# An antibody Fv against Paenibacillus YaaA

The starting design was an antibody Fv modelled against the S4 domain-containing protein YaaA from Paenibacillus. It sat across two helical stretches of the target and the loops beside them, using all three heavy-chain CDRs together with CDR-L1 and CDR-L3. All structures and binding outcomes described here were computed, and none was measured.

Target sequence: MKKILIHSGYIKLDQFLKLSDCVSTGGMAKALLQEGHVLVNGEMEERRGRKLYPGDQVEVKDEGVFEVEGGGVKE

Starting design: VH: EVQLVQSGAEVKKPGSSVKVSCKASGYTSTNPTMHWVRQAPGQGLEWIGEILVDWDHPKYNQKFKDRATLTVDKSTSTAYMELSSLRSEDTAVYYCARHVEYEDDEVEQVWGQGTLVTVSS VL: DIQMTQSPSSVSASVGDRVTITCKASQSISIMLAWYQQKPGKSPKLLIMKANTLLSGVPSRFSDSGSGTDFTLTISSLQPEDFATYFCQQYVSTPFTFGGGTKVEIK

Predicted complex (target, then binder):
């Protein structure tokens, strides 16, 4: 399981998929979500704008499980 | 509403580096992606890379991975593209382009005016 | 890398003509193709992006079709301001490659 550090209170799911290198574009993120290949905290998610908070887990088919990590320090 | 203003033209010698700036003006709180694209004289467009501005996360065309560096300075709303080990074939107009996708599937895309980089001996 | 082959390289046409530009990908890109317009001395401008919302302000005479590997851009009734070079671009995988361009010249 990979932890992905964010510097804000939340990240939108399509941005998270780009940040974790699971997709190259928002259009790809939308397609992946519509195909049912993404689970958020064990539940299928179809919304690209779903807000993710620290501790949330995203499972992507054939890529693995990723956890949102908050409280990042710029150094 | 967003405008992108790039730094001025540069003339460089082979083997040197260039750093092109792209300053955004106007207000937005959305998650922009800044793309860099070049166009050699009389040629088509070539994608260099992109950076997820809010996350300082660059992705590169493999062709440029060892020579290009994309960065952002959020305090000045300025993106930078640095290309090292310049060759004559790097002579081109370098563009930045800001791309935003909204939740309602609207797309906003704005391009800078371009920066001519000439590499000559 | 996905290669984008664009044809024709140039076309001369009159105001009011229908102009069709084709773009072929070396492998399937689904519907993830963008079309750009570039006027001489200017930056490219995004016209159409499939799978996402199209840019507002694009005249209705511009349309696109296709999926997989074969795509077309159509200008149904060419106007003087449509004199430009048009590029396709795939955005399914990096590097986001462009077609070689089609120069549309008005007689």
């Amino acid at each position: 399981m990979k932890k992905i550090l964010i510097h804000s209170g939340y990240i939108k799911l399509d941005q998270f998929l780009k940040l974790s290198d699971c997709v190259s574009t928002g259009g790809m993120a939308k397609a992946l979500l519509q195909e049912g290949h993404v689970l958020v905290n064990g539940e299928m998610e179809e919304r690209r704008g779903r807000k993710l908070y620290p501790g949330d887990q995203v499972e992507v088919k054939d890529e693995g499980v990723f956890e949102v990590e908050g409280g990042g320090v710029k150094e | 509403e967003v405008q992108l203003v790039q730094s001025g033209a540069e003339v460089k010698k082979p083997g040197s580096s260039v750093k092109v700036s792209c300053k955004a003006s106007g207000y937005t709180s959305t998650n922009p992606t800044m793309h860099w694209v070049r166009q050699a004289p009389g040629q088509g467009l070539e994608w260099i890379g992109e950076i997820l501005v809010d996350w300082d996360h660059p992705k590169y065309n493999q062709k440029f991975k060892d020579r290009a560096t994309l960065t952002v300075d959020k305090s000045t709303s300025t993106a930078y593209m640095e290309l090292s080990s310049l060759r004559s074939e790097d002579t081109a107009v370098y563009y930045c382009a800001r791309h935003v996708e909204y939740e309602d599937d609207e797309v906003e895309q704005v391009w800078g005016q371009g920066t001519l980089v000439t590499v000559s001996s | 890398d996905i290669q984008m082959t664009q044809s024709p390289s140039s076309v001369s046409a009159s105001v009011g003509d229908r102009v069709t530009i084709t773009c072929k990908a070396s492998q399937s890109i689904s519907i993830m193709l963008a079309w750009y317009q570039q006027k001489p001395g200017k930056s490219p401008k995004l016209l159409i992006m499939k799978a996402n919302t199209l840019l507002s302000g694009v005249p209705s005479r511009f349309s696109d079709s296709g999926s997989g590997t074969d795509f077309t851009l159509t200008i149904s009734s060419l106007q003087p301001e449509d004199f430009a070079t048009y590029f396709c671009q795939q955005y399914v995988s990096t590097p986001f490659t462009f077609g070689g361009g089609t120069k549309v010249e008005i007689k």

Residues are numbered sequentially along each chain, not by an antibody numbering scheme.

In CDR-H2, heavy Leu52, Trp55 and His57 gathered around target Leu19, while heavy His57 and Lys59 engaged target Asp21. In CDR-H1, heavy Asn31 rested against target Gln15 and heavy Thr33 hydrogen-bonded to target Lys18. The acidic CDR-H3 used heavy Glu101, Glu103 and Asp105 to form salt bridges with a basic group of target residues, Lys12, Lys30 and Arg48. Light Met32, Tyr91, Val92 and Phe96 covered the target from Ser24 to Met28.

Each candidate carried one substitution and was compared with the baseline, the best design up to that point.

## The acidic CDR-H3 loop

The model suggested that heavy Glu101→Lys left affinity for the target far lower than before. The glutamate had formed a salt bridge with target Arg48, and the lysine variant could not be placed with confidence. Reversing the charge probably turned an attraction into a repulsion, and the starting design remained the baseline.

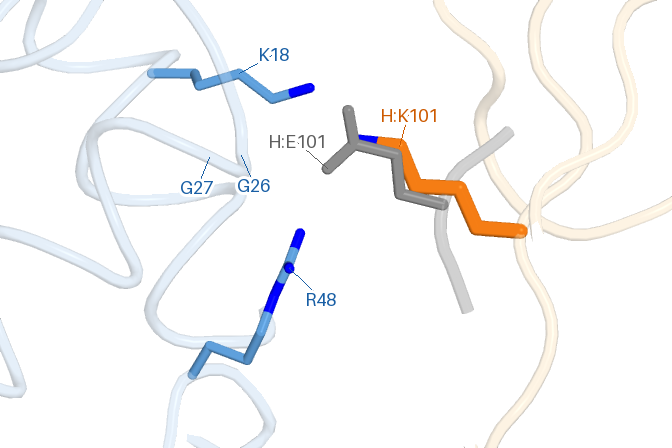
Heavy Glu101→Lys laid onto the earlier design's pose, with the old side chain in gray, the new one in orange, and target Lys18, Gly26, Gly27 and Arg48 in blue. Only one of the repeated predictions is pictured each time, with dashes for its possible hydrogen bonds; some don't hold up in repeat predictions, and the text doesn't count them.

## The ring side chains of CDR-H2 and CDR-L3

As for the heavy His57→Lys candidate, it was predicted to bind the target worse. Histidine had lain against target Leu19 while hydrogen-bonding to target Asp21. Lysine might seem a natural partner for an aspartate, but no reliable pose emerged, and a flexible charged chain may have been a poor replacement for the compact ring. Histidine was kept.

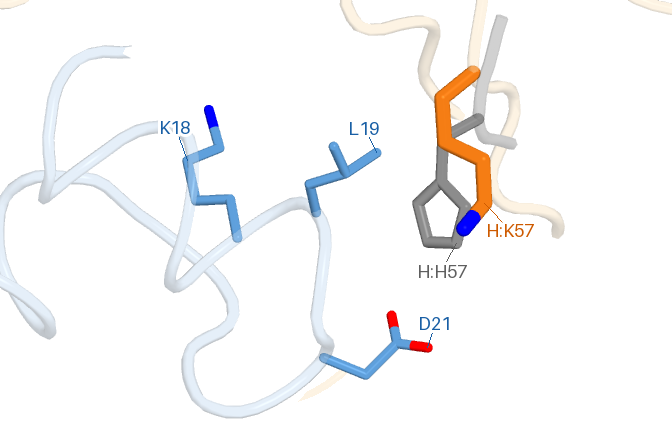
Heavy His57→Lys with target Lys18, Leu19 and Asp21.

For light Tyr91→His, the computed binding outlook was positive. Tyrosine had packed against target Thr25, whereas histidine only grazed target Thr25 and Met28. The contacts did not explain the gain, although a smaller polar ring may have been easier to accommodate there. This candidate became the baseline.

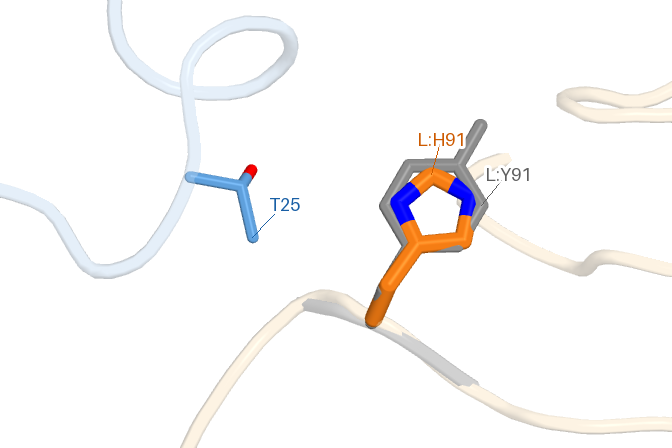
Light Tyr91→His beside target Thr25.

The heavy His57→Leu candidate was built from that new baseline and was predicted to be much the weaker binder. The model found no dependable arrangement to replace the histidine's contacts with target Leu19 and Asp21. Leucine could in principle pack against another leucine, but it offered no side-chain hydrogen bond to the aspartate, which may have been part of the cost. It was not carried forward.

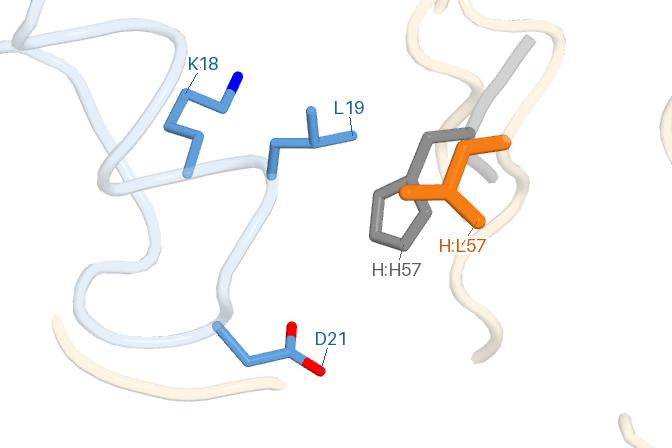
Heavy His57→Leu with target Lys18, Leu19 and Asp21.

According to the model, heavy Trp55→Ile lowered affinity sharply. In the baseline, the tryptophan spread across target Ile11, Gln15 and Leu19, and with isoleucine the pose became uncertain. Hydrophobic character alone was apparently insufficient, since a short branched side chain cannot span the same surface as an indole. Tryptophan stayed.

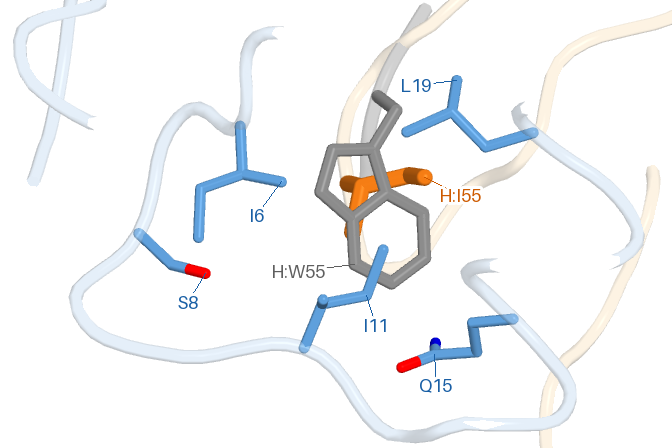
Heavy Trp55→Ile with target Ile6, Ser8, Ile11, Gln15 and Leu19.

## The heavy chain around target Lys12 and Gln15

With heavy Glu103→Asp, the prediction was better binding. Although the glutamate had paired with target Lys12 in the starting design, in the current baseline it only rested against target Gly49. Aspartate formed the salt bridge with Lys12, perhaps because its shorter chain held the same charge in a more suitable place.

Elsewhere, heavy Trp55 lost its contact with target Gln15, and heavy Glu101 lost a hydrogen bond to the backbone of target Gly27. The candidate nevertheless became the baseline, now carrying light His91 and heavy Asp103.

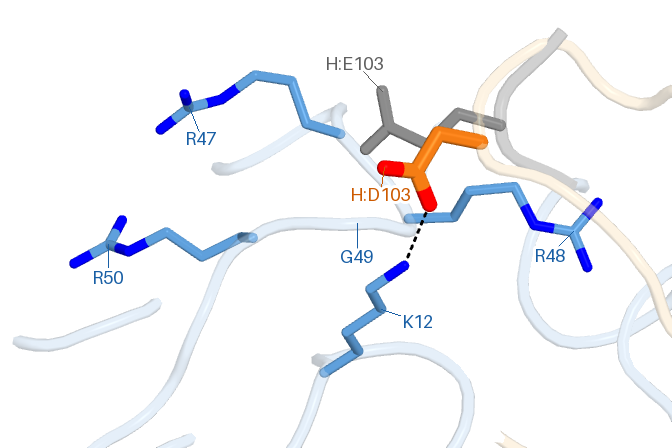
Heavy Glu103→Asp with target Lys12, Arg47, Arg48, Gly49 and Arg50.

For heavy Leu52→Met, the modelled outlook was strongly positive. Leucine had packed against target Lys18 and Leu19, and methionine kept both while also reaching target Gln15. Its longer, unbranched side chain probably followed this face of the helix more closely.

Heavy Trp55 also regained its contact with target Gln15. Hydrogen bonds from heavy His57 to target Asp21 and from heavy Lys59 to the backbone of target Val23 disappeared, which suggested that the added packing mattered more than they did. Heavy Met52 joined the baseline.

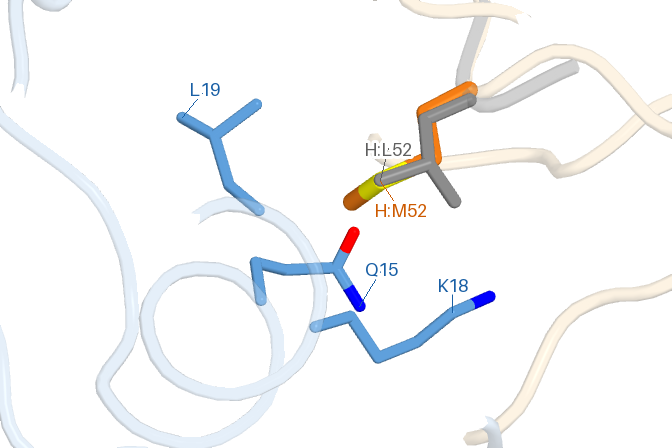
Heavy Leu52→Met with target Gln15, Lys18 and Leu19.

Built on the updated baseline, heavy Asn31→Leu was expected to be a far weaker binder. Asparagine had sat against target Gln15, but leucine made no lasting contact with the target. The two are similar in size, so the loss of the polar amide was a plausible cause. The baseline was unchanged.

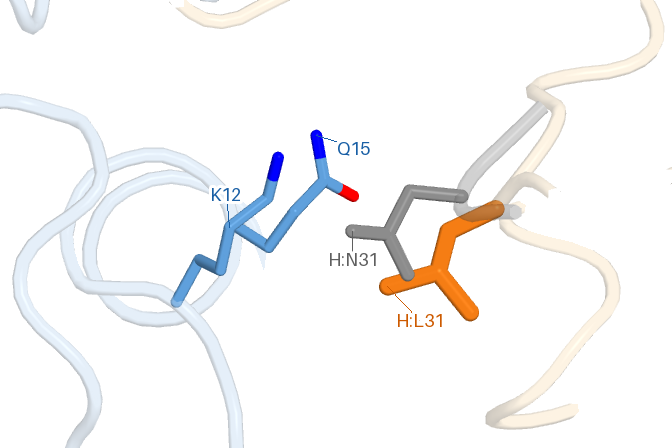
Heavy Asn31→Leu near target Lys12 and Gln15.

The model indicated that heavy Asn31→Tyr left affinity lower than before. Tyrosine kept the contact with target Gln15 and added one with target Lys12, but heavy Trp55 no longer touched Gln15. The larger side chain may have gained its own contact at the expense of nearby packing, and it was set aside.

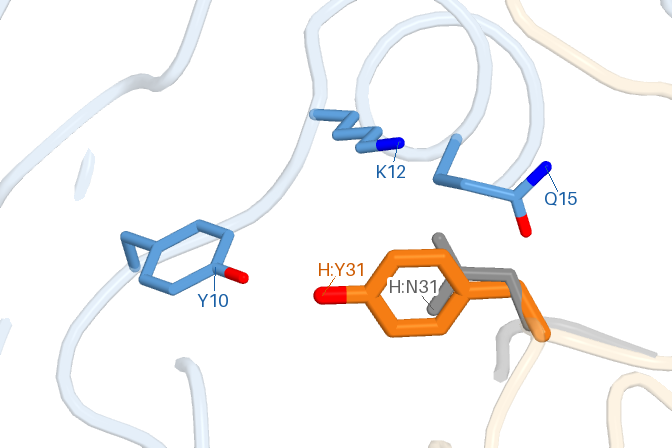
Heavy Asn31→Tyr with target Tyr10, Lys12 and Gln15.

## CDR-L3 and heavy position 57

In the case of light Ser93→Arg, predicted binding was about the same. Serine had only brushed target Ser24, and arginine did no more. The added length and charge appeared to find no partner on the target, so the baseline kept serine.

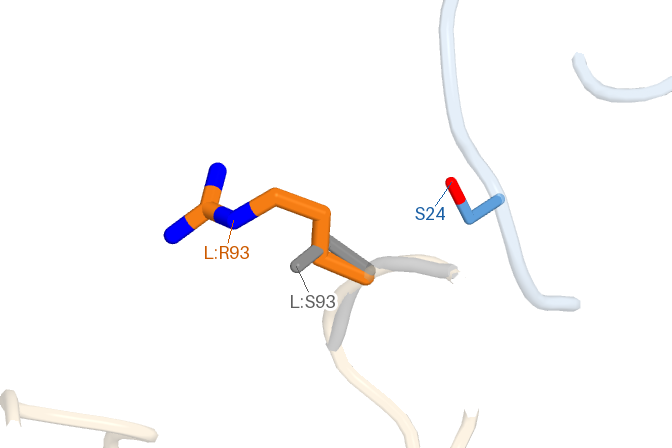
Light Ser93→Arg beside target Ser24.

Heavy His57→Leu was tried again, now alongside heavy Met52 and Asp103, and its computed outlook was strongly negative. Once more the variant had no trustworthy pose. In this baseline the histidine packed against target Leu19 without hydrogen-bonding to target Asp21, so losing that bond could not be the whole explanation. The ring's flat shape or its polarity probably mattered in its own right, and histidine was retained.

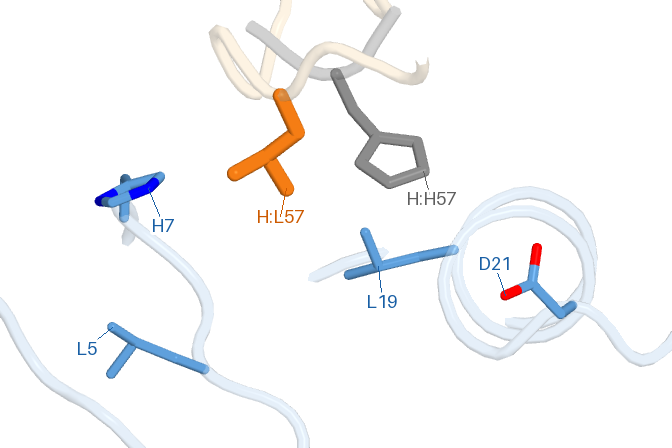
Heavy His57→Leu with target Leu5, His7, Leu19 and Asp21.

The light Val92→Thr candidate, made from the same baseline, was modelled as neither appreciably stronger nor weaker. Both side chains lay against target Met28. Threonine has nearly the shape of valine, and its hydroxyl seemed to bring little benefit or penalty. Valine remained in place.

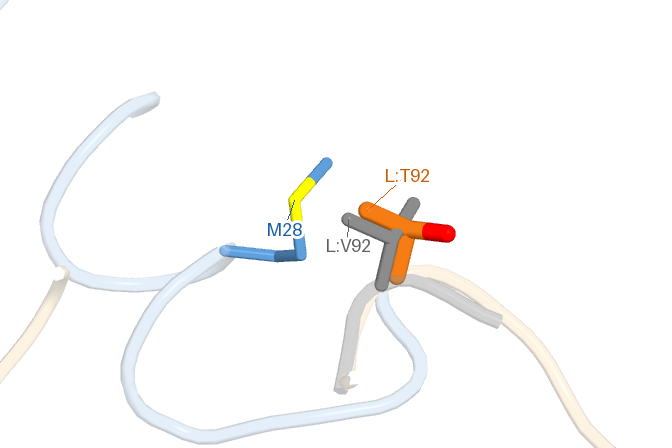
Light Val92→Thr beside target Met28.

The model suggested that light Phe96→Tyr left affinity far below that of the baseline. Tyrosine preserved the packing against target Ser24 and Thr25 and added a hydrogen bond to the Ser24 backbone, while heavy Lys59 recovered its bond to the backbone of target Val23. These contacts did not account for the loss. One possibility was that accommodating and desolvating the hydroxyl cost more than the bonds returned. Phenylalanine was kept.

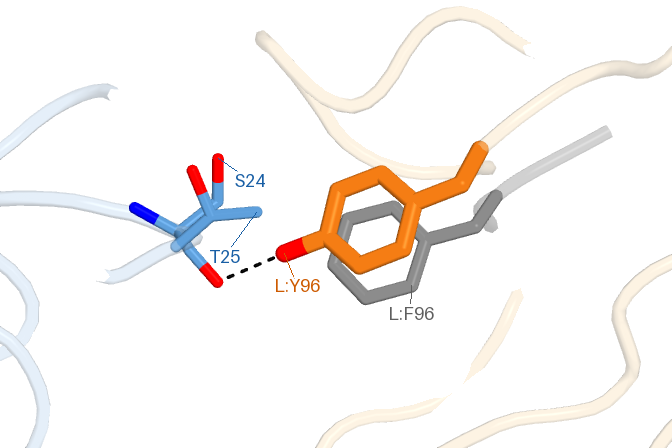
Light Phe96→Tyr with target Ser24 and Thr25.

## The edges of the interface

As for heavy Asn31→Asp, it was predicted to bind much worse. Aspartate stayed against target Gln15 and formed a salt bridge with target Lys12, but heavy Asp103 lost its own bridge to that lysine. Heavy Trp55 left target Gln15 and Leu19 and touched target Ser8, while heavy Glu101 gained contact with target Gly26 and a hydrogen bond to the Gly27 backbone.

The new acid seemed to compete for a partner that was already engaged, disturbing the tryptophan's packing as it did so. The substitution was dropped.

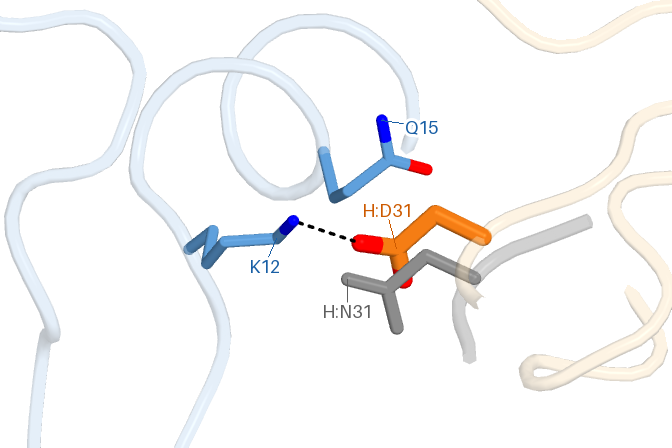
Heavy Asn31→Asp with target Lys12 and Gln15.

For light Ser93→Lys, the predicted outlook was roughly neutral. Like serine and arginine, lysine made only glancing contact with target Ser24. This supported the view that the side chain contributed little to the interface, and the baseline stood.

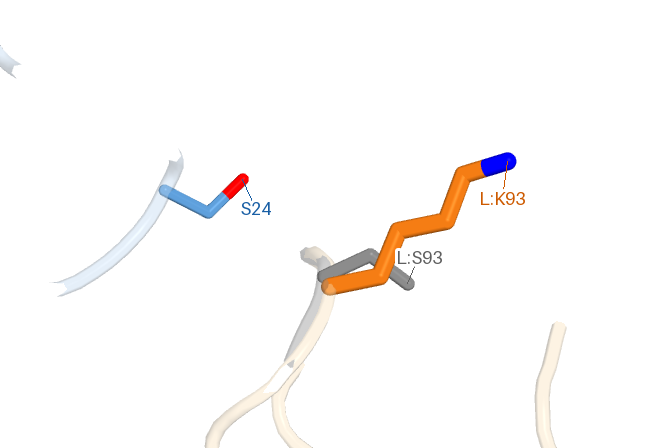
Light Ser93→Lys beside target Ser24.

The heavy Asp56→Pro candidate was derived from the baseline and computed to be the weaker binder by a wide margin. Aspartate had no consistent contact with the target, and proline scarcely reached target His7. Hydrogen bonds appeared from heavy Trp55 to target Ser8 and from heavy His57 to target Asp21, and heavy Glu101 met target Gly26.

Those gains left the result unexplained. Proline restricts the backbone and removes its amide hydrogen, so it may have strained the loop between heavy Trp55 and His57. Aspartate stayed.

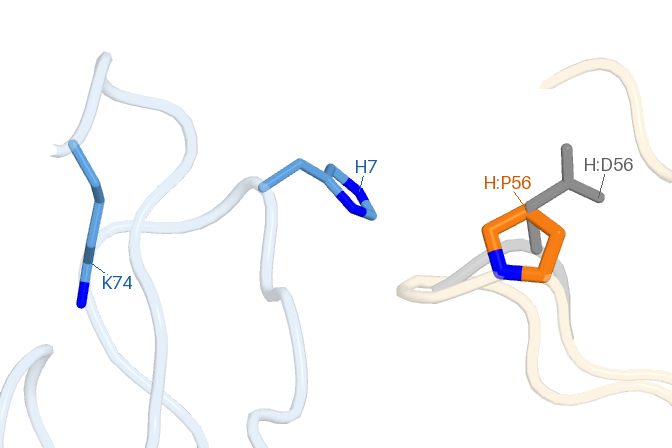
Heavy Asp56→Pro with target His7 and Lys74.

By the model's estimate, heavy Asn31→Phe reduced affinity greatly. Phenylalanine packed against target Tyr10 and Lys12 as well as Gln15, the asparagine's partner, so the broader contact gave no reason for the decline. As with leucine, a nonpolar group may have suited these polar surroundings poorly, which would also fit the smaller penalty for tyrosine. Asparagine was retained.

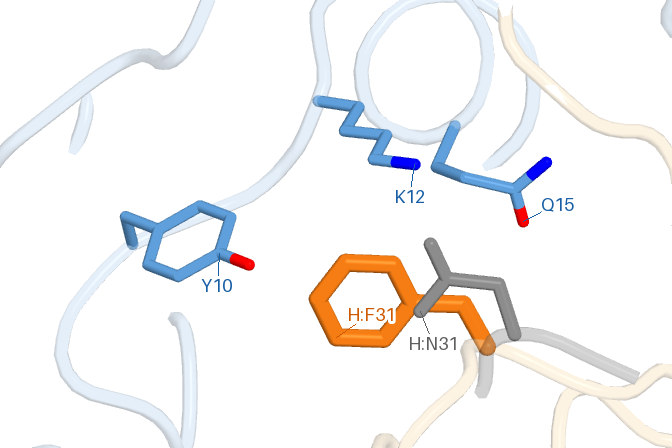
Heavy Asn31→Phe with target Tyr10, Lys12 and Gln15.

## The whole interface

The best design of the series carried light Tyr91→His, heavy Glu103→Asp and heavy Leu52→Met. It was predicted to bind far better than the starting design, and its interface was modelled with confidence. In that structure, the backbone of light His91 hydrogen-bonded to target Thr25, and heavy Glu50 formed a salt bridge with target Lys18.

Final design: VH: EVQLVQSGAEVKKPGSSVKVSCKASGYTSTNPTMHWVRQAPGQGLEWIGEIMVDWDHPKYNQKFKDRATLTVDKSTSTAYMELSSLRSEDTAVYYCARHVEYDDDEVEQVWGQGTLVTVSS VL: DIQMTQSPSSVSASVGDRVTITCKASQSISIMLAWYQQKPGKSPKLLIMKANTLLSGVPSRFSDSGSGTDFTLTISSLQPEDFATYFCQQHVSTPFTFGGGTKVEIK

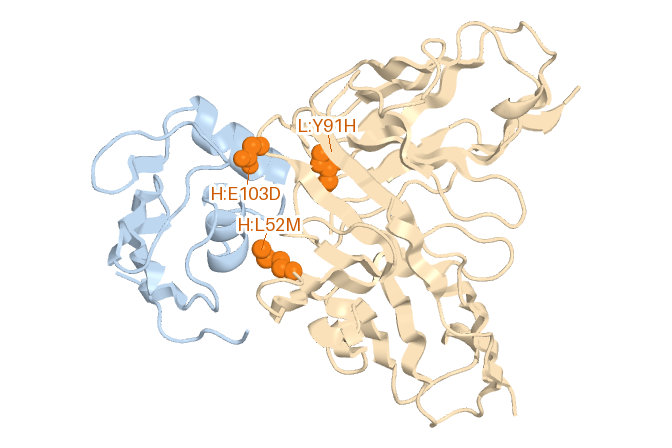
The whole final complex, with the target in pale blue, the binder in pale orange, and the side chains that differ from the start as orange spheres.

On the target helix bearing Gln15, Lys18 and Leu19, the predictions favored a flexible methionine at heavy 52, a broad tryptophan at heavy 55 and a histidine at heavy 57. Around that patch they favored complementary charges, with heavy Glu101 facing target Arg48 and the short heavy Asp103 facing target Lys12. Heavy Thr33, Glu50, Lys59 and Asp105 supplied further polar contacts, though they were never varied. At heavy 31, the small, neutral, polar asparagine outranked every replacement tried.

Along target Ser24 to Met28, the predictions preferred histidine at light 91 and phenylalanine at light 96, each over tyrosine, with the unvaried light Met32 adding packing. Light 92 accepted valine or threonine, and light 93 accepted serine, arginine or lysine.

The predictions argued against a positive charge facing target Arg48, aliphatic replacements for the CDR-H2 rings, proline at heavy 56 and a second acid competing for target Lys12. Extra contacts alone were a poor guide, as several candidates gained them and were still predicted to bind worse.